Tuning a nanobody against a ModE family regulator

The starting design is a nanobody modelled with all three binding loops, CDR1 to CDR3, against a mostly helical face of its target, a ModE family transcriptional regulator from Spirochaetales. Nothing here was measured: structures and outcomes alike are computed predictions.

Target sequence: MDLKLKIYFVDEEGEKFMGAGVLWLLEGIRRHGSIRKAAKEMNLSYAKAHMMMRRLEESLGRQVLSRRKGGEAREGAVLTEYGEGFVETYLTFENEIKHFSKGSFAKFVARMDERFPE

Starting nanobody: QVQLQESGGGLVQAGGSLRLSCTTSGLDDDFYAVSWFRQAPGEEREFVGAIQSMGTYTDYADSVKGRFTISRDNAKNTFYLQMNSLKTEDTAVYYCAAVDSYYYSDPSDQDYWGQGTQVTVSS

In silico complex, binder last:
């Protein structure tokens, strides 16, 4: 018996705007300096990736990406200071929840075994 | 139910090659990582490499970069570890693991584990 946990943020209308997919995309943008390259690496269309970033920024009310300065003629992207802080804070939050849930689940299993030995 | 099962371990001479397989089921989420770890006797599990489930992103421990390659076959939910130029220090039990988050390289963060397969590299 295993615990499966899926974490995501929703807006006031219940629409998802942050979760594993958005996190992977942000990390890919950090590595490549490009939404297009990060999307390709994830097998996402550029349009989908751009919409994911737009939804994230709209829901947070802050810019997460900015144009890469002094780069190629094509659009480049870097995380803003806010975007970097958001990713770091989200990773810490996600890790805390996952570790806590493992401990809580272990207690559930132990209590069931104690109550119903065999 | 998520299940991972390794296969393909065995005895191989130093300088040789071996390909391990990790067959997965129940990993239906869009964004997860599959990682390989290894554990030699008396040592802790160490990160070998990882692949993102949906894309081409891979990462490797420095000790195996250029010798090991991770790939996948989406049609069969199978992940491979191709090990080339094997050394006696590569001798270990190799585990595949999966995490439904970004923390693919730390053994304590993995959500699911296989049973392991023994790789022995003789001189």
């Amino acid at each position: 018996m295993d615990l499966k946990l899926k974490i995501y943020f929703v807006d006031e209308e219940g629409e998802k705007f942050m979760g594993a997919g958005v996190l992977w995309l942000l990390e890919g943008i950090r590595r490549h300096g490009s939404i297009r390259k990060a999307a390709k690496e994830m097998n996402l269309s550029y349009a989908k990736a751009h919409m994911m970033m737009r939804r994230l920024e709209e829901s947070l009310g802050r810019q997460v990406l900015s144009r890469r300065k002094g780069g190629e003629a094509r659009e480049g992207a870097v995380l803003t200071e806010y975007g970097e802080g958001f990713v770091e804070t989200y990773l810490t939050f996600e890790n805390e929840i996952k570790h806590f849930s493992k401990g809580s689940f272990a207690k559930f299993v132990a209590r069931m075994d104690e109550r119903f030995p065999e | 139910q998520v299940q991972l099962q390794e296969s393909g371990g065995g005895l191989v001479q130093a300088g040789g090659s071996l390909r391990l397989s990790c067959t997965t089921s129940g990993l239906d989420d869009d964004f997860y990582a599959v990682s390989w770890f290894r554990q030699a006797p008396g040592e802790e599990r160490e990160f070998v490499g990882a692949i993102q489930s949906m894309g081409t992103y891979t990462d490797y421990a420095d000790s195996v970069k250029g010798r090991f390659t991770i790939s996948r076959d989406n049609a069969k939910n199978t992940f491979y570890l191709q090990m080339n130029s094997l050394k006696t220090e590569d001798t270990a039990v190799y585990y595949c693991a999966a995490v439904d988050s970004y923390y693919y390289s730390d053994p304590s963060d993995q959500d699911y584990w296989g049973q392991g397969t023994q790789v022995t590299v003789s001189s």

Residues are numbered sequentially along each chain, not by an antibody scheme. The binder's Phe31, Ala33, Gln52, Tyr57, Tyr102 and Tyr104 gather around target Trp24. CDR2 also meets target Glu41, while CDR3 reaches along the target from Leu91 to Lys102. Each trial applies its swaps to the baseline, the best design so far.

Trial 1. After F31M+S108P, does predicted binding go down?

Result: Yes, it goes down. In the baseline, binder Phe31 rests against target Ala20, Gly21, Trp24 and Met42, and the backbone of binder Ser108 hydrogen-bonds to target Lys102. The variant cannot be placed reliably, so explanations are inferences: methionine may fit less well than a flat ring, or proline may strain CDR3. Neither swap is kept.

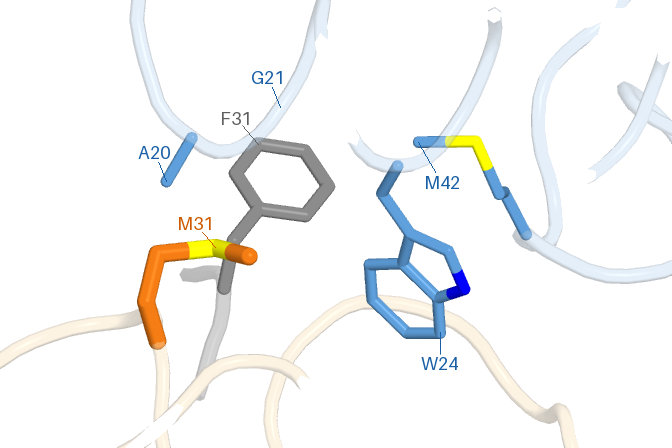
F31M beside target Ala20, Gly21, Trp24 and Met42, with the old side chain gray, the new one orange and target residues blue. Throughout, dashed lines are the polar contacts of just the one model drawn; the text follows the consensus of the predictions, so the two can differ.

Trial 2. Does G55D+Y104F improve predicted recognition of the target?

Result: No, predicted recognition worsens, and the baseline stands. Binder Gly55 grazes target Glu41 and Met42, so an aspartate there might be repelled by the glutamate. Binder Tyr104, which leans on target Trp24, loses only its hydroxyl. The new contacts are uncertain, and either swap could be responsible.

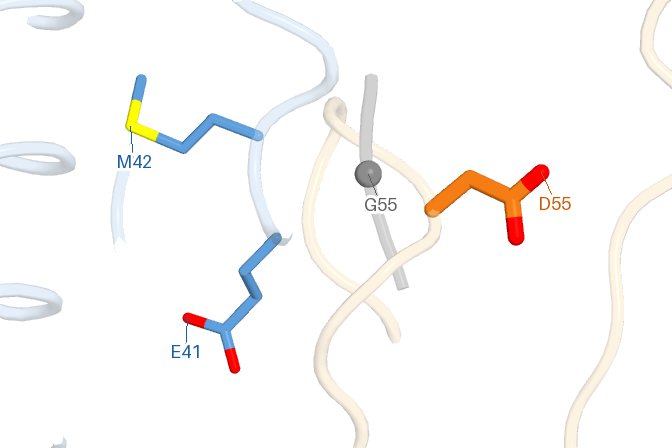
G55D, overlaid on the baseline pose, near target Glu41 and Met42.

Trial 3. Would you say Y32N+Y102R raises predicted binding?

Result: It doesn't; it lowers it. Binder Tyr32 only brushes target Trp24, but binder Tyr102 lies against target Leu23, Trp24 and Glu27 and hydrogen-bonds to Arg31. Arginine would remove that ring and bring one positive charge near another, a plausible cost, though no dependable structure shows it. Both swaps are dropped.

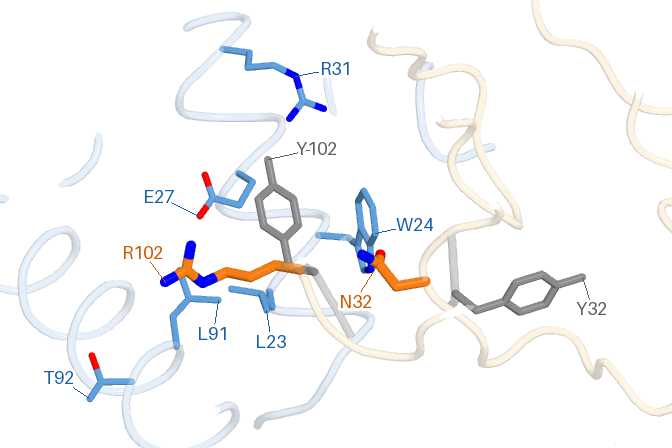
Y102R and Y32N, overlaid on the baseline pose, with target Leu23, Trp24, Glu27 and Arg31.

Trial 4. With T56S+D100Y+Y102L, does modelled binding fall?

Result: Yes, it falls, so the baseline stays. Binder Thr56 shares a backbone hydrogen bond with target Glu41, which serine could in principle keep, and binder Asp100 skims target Leu5, Lys6 and Lys98. Leucine at binder position 102 cannot supply tyrosine's hydrogen bond to target Arg31. That may matter, but the variant's placement is unresolved.

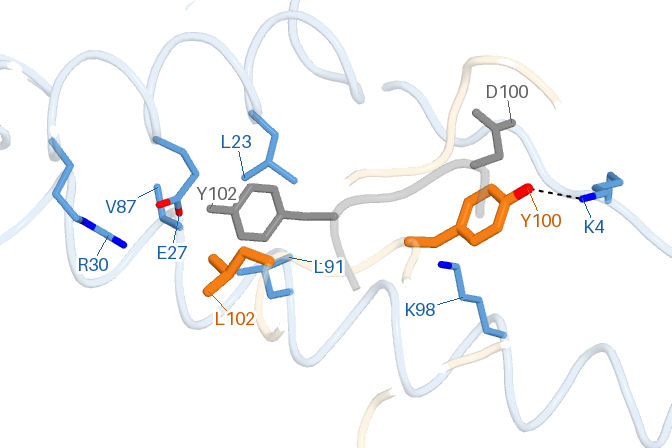
Y102L and D100Y among target Lys4, Leu23, Glu27, Leu91 and Lys98.

Trial 5. Is Y32I+Y57E expected to improve recognition?

Result: No, recognition is expected to worsen, and the pair is discarded. Binder Tyr57 nestles against target Trp24, Arg31 and Glu41, while binder Tyr32 is marginal. With no trustworthy new contacts, one can only suggest that glutamate gives up useful ring packing and sits badly near the target's acidic Glu41.

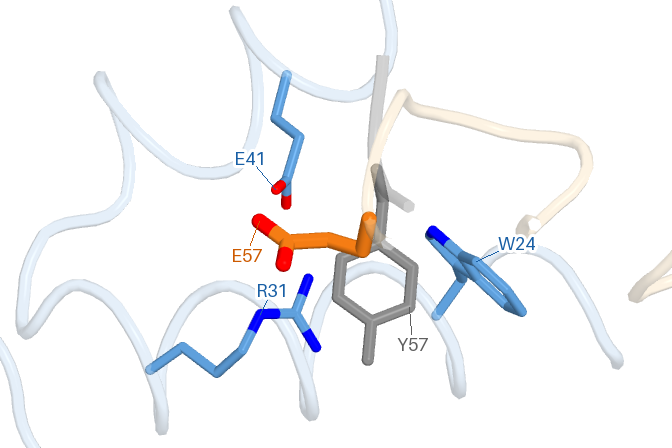
Y57E beside target Trp24, Arg31 and Glu41.

Trial 6. Can you say whether T56H+Y104M raises computed binding?

Result: It doesn't; it lowers it, and neither swap stays. Binder Thr56 holds target Glu41 through its backbone, an arrangement that a bulkier histidine might disturb. Methionine replaces the binder's Tyr104 ring beside target Trp24. Where the variant sits is unclear, so the cause remains open.

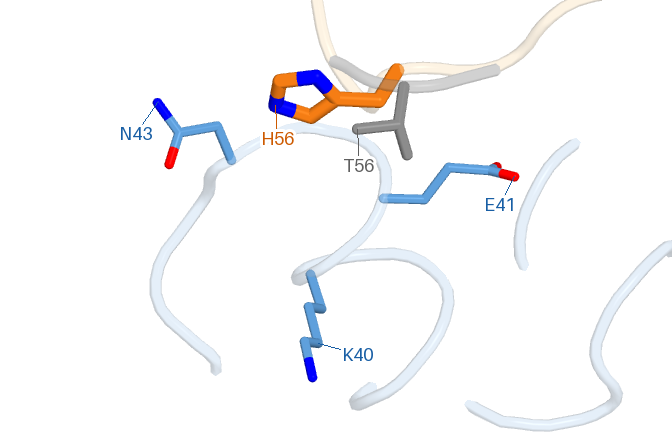
T56H, overlaid on the baseline pose, near target Lys40, Glu41 and Asn43.

Trial 7. After D29I+F31W+T56R, does predicted binding weaken?

Result: Yes, it weakens, and the baseline holds. Binder Asp29 lies at the edge of target Lys6, so isoleucine may forfeit a charge attraction. Tryptophan may crowd binder Phe31's spot over target Ala20 and Gly21, and arginine may unsettle the backbone bond to target Glu41. No firm pose separates these possibilities.

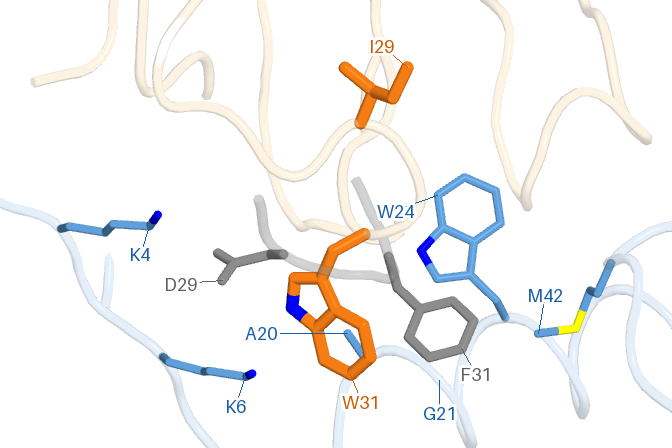
F31W and D29I, overlaid on the baseline pose, with target Lys6, Ala20, Gly21, Trp24 and Met42.

Trial 8. Does Q52W+Y102F give better modelled recognition?

Result: No, modelled recognition worsens, and both swaps are set aside. Binder Gln52 and Tyr102 each touch target Trp24. Tryptophan may be too large at the first position, while phenylalanine at the second lacks the hydroxyl for bonding to target Arg31. The variant's own contacts cannot be read with confidence.

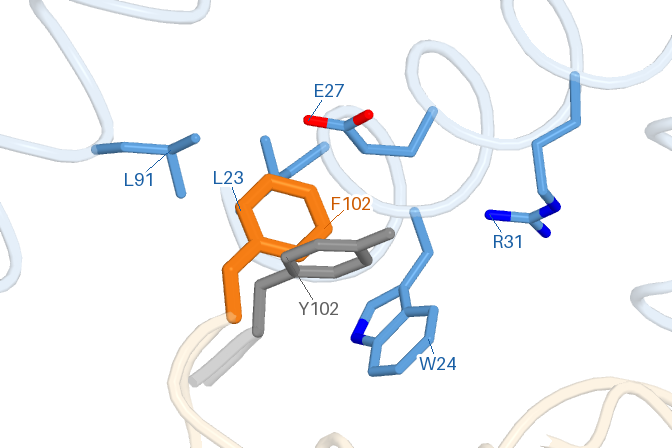
Y102F, overlaid on the baseline pose, with target Leu23, Trp24, Glu27 and Arg31.

Trial 9. Would you say D28Q+Q52G+Y57W raises predicted binding?

Result: It doesn't; it lowers it, leaving the baseline unchanged. Binder Asp28 loses its charge near target Lys4, glycine removes binder Gln52's side chain from target Trp24, and binder Tyr57 gives way to a larger ring. Packing around target Trp24 may suffer, although the model settles on no clear arrangement.

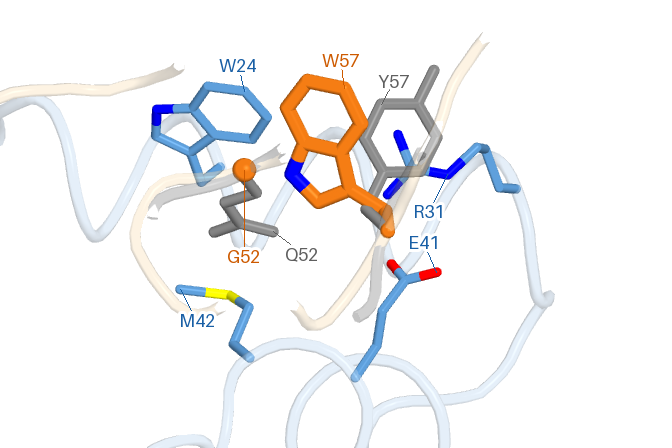
Y57W and Q52G, overlaid on the baseline pose, with target Trp24, Arg31, Glu41 and Met42.

Trial 10. With D100Y+S108D+Y112H, does computed binding go down?

Result: Yes, it goes down, and nothing is kept. Binder Asp100 and Tyr112 make only glancing contacts, including with the target's Lys4 to Lys6 loop, and binder Ser108 meets target Lys102 through its backbone. Removing an acid near lysines could hurt, here as in trial 4, but these sparse contacts and an uncertain pose explain little.

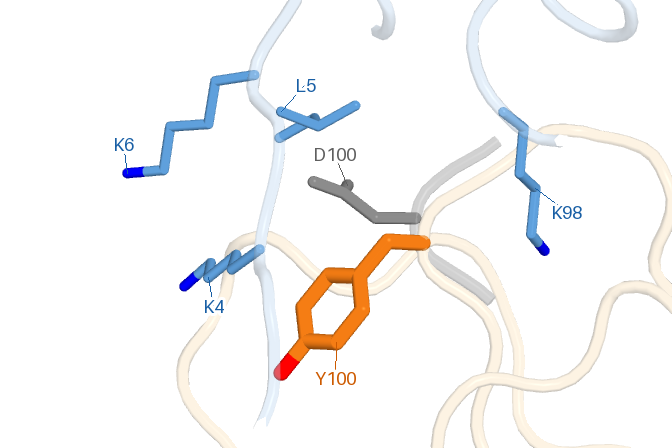
D100Y near target Lys4, Leu5, Lys6 and Lys98.

Trial 11. Does F31V+M54T+G55K improve predicted recognition?

Result: No, predicted recognition worsens, and the baseline remains. Binder Met54 and Gly55 sit lightly by the target's Glu41 to Asn43 stretch. Valine may be too short to span the patch that binder Phe31 covers, from target Ala20 to Met42, but three swaps and no reliable placement leave that a guess.

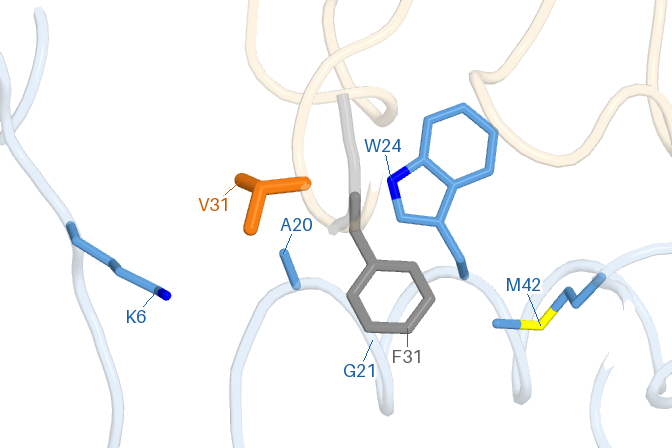
F31V, overlaid on the baseline pose, with target Ala20, Gly21, Trp24 and Met42.

Trial 12. Can you say whether F31V+Y103K raises modelled binding?

Result: It doesn't; it lowers it, so both swaps go. Binder Tyr103 lies along target Leu91 and Asn95 and hydrogen-bonds to the Leu91 backbone. A charged lysine may suit that partly greasy surface poorly. Its actual position is undetermined, however, and the binder's Phe31 ring is missing too.

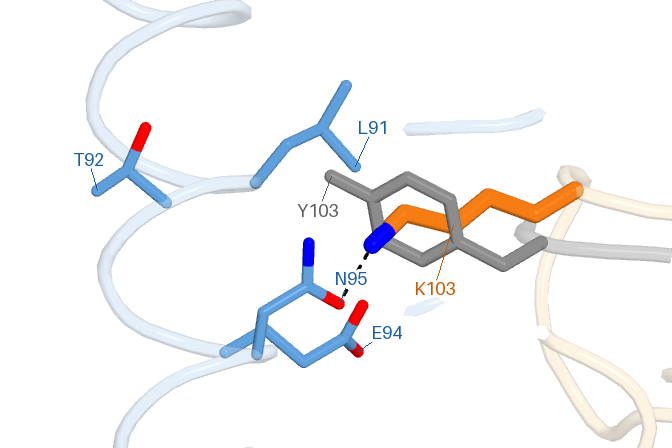
Y103K beside target Leu91, Thr92, Glu94 and Asn95.

Trial 13. After Q52M+Y103T, does predicted binding drop?

Result: Yes, it drops, and the baseline is retained. Methionine resembles binder Gln52 in size but lacks its polar amide next to target Trp24. Threonine probably cannot reach target Leu91 and Asn95 as binder Tyr103 does. No convincing pose emerges to test either idea.

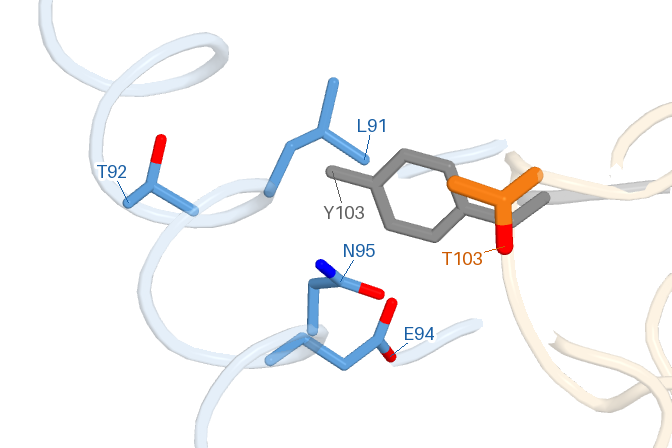
Y103T, overlaid on the baseline pose, beside target Leu91, Thr92, Glu94 and Asn95.

Trial 14. Is Y57F+Y104K+D109E expected to improve recognition?

Result: Yes, recognition is expected to improve, and all three swaps enter the baseline. Binder Phe57 keeps tyrosine's contacts with target Arg31 and Glu41, though not with Trp24. Binder Lys104 gives up target Trp24 for a salt bridge with Glu94 and a hydrogen bond to Asn95. Where binder Asp109 bonded to target His99, the longer Glu109 rests on target Asn95 and hydrogen-bonds to it.

Elsewhere, binder Asp28 gains a salt bridge with target Lys4, binder Asp29 settles against target Lys6, and binder Ser101 hydrogen-bonds to target Glu94. Meanwhile binder Phe31 leaves target Met42, binder Ala33 leaves target Trp24, and binder Tyr103 loses its bond to target Leu91. The new polar contacts plausibly outweigh these losses, but no single swap can take the credit.

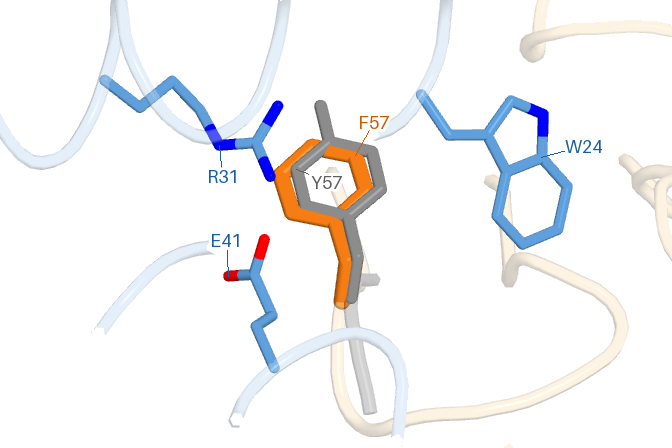
Y57F beside target Trp24, Arg31 and Glu41.

Trial 15. Would you say V34I+S105T raises predicted binding?

Result: It does, by a large margin, and both swaps are carried forward. Neither binder position touches the target steadily, before or after, so direct contacts do not explain the gain. Yet binder Phe31 regains target Met42, and binder Ala33 and Phe57 now rest on target Trp24. Each swap adds one carbon, and one or both may brace the loops in a better-fitting shape.

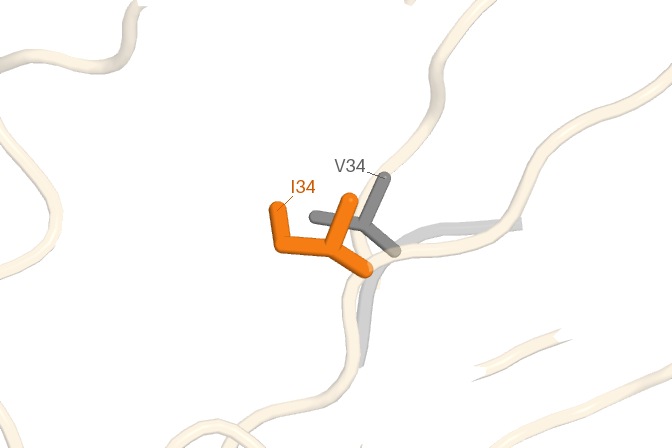
V34I in the binder, with no target residue close enough to be drawn.

The best design overall carries V34I+Y57F+Y104K+S105T+D109E. It is predicted to bind far better than the start, with moderate confidence in the modelled interface.

Final nanobody: QVQLQESGGGLVQAGGSLRLSCTTSGLDDDFYAISWFRQAPGEEREFVGAIQSMGTFTDYADSVKGRFTISRDNAKNTFYLQMNSLKTEDTAVYYCAAVDSYYKTDPSEQDYWGQGTQVTVSS

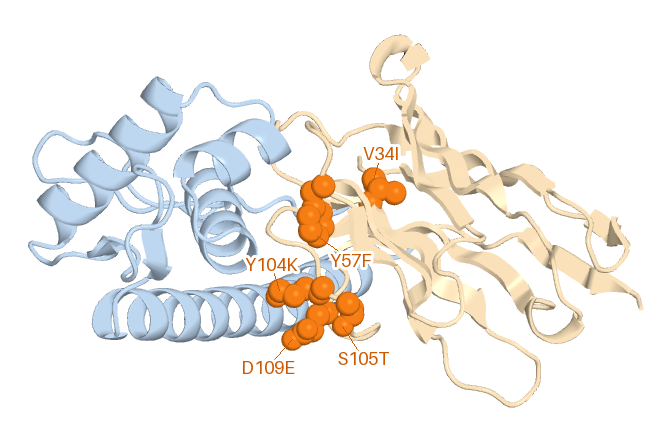
The whole final complex, target pale blue and binder pale orange, with side chains that differ from the start as orange spheres.

The predictions favor a binder that surrounds target Trp24, here with Ala33, Gln52, Phe57, Tyr102 and Tyr103. They favor a phenyl ring at binder position 31 over target Ala20, Gly21 and Met42, and a tyrosine at 102 that both packs and hydrogen-bonds to target Arg31. Binder Thr56 ties CDR2 to the backbone of target Glu41.

Around that core, the predictions favor complementary polar groups: binder aspartates at 28, 29 and 111 facing target Lys4, Lys6 and Lys98, binder Ser101 bonding to target Glu94, and the binder's long Lys104 and Glu109 reaching target Asn95. Away from direct contact, they favor the slightly larger pair Ile34 and Thr105 in the binder.

What to avoid is less certain, because every swap came with others. The predictions disfavor designs that replace binder Phe31, Gln52, Thr56, Tyr102 or Tyr103, put a charge at 55, or place an acid or an oversized ring at 57.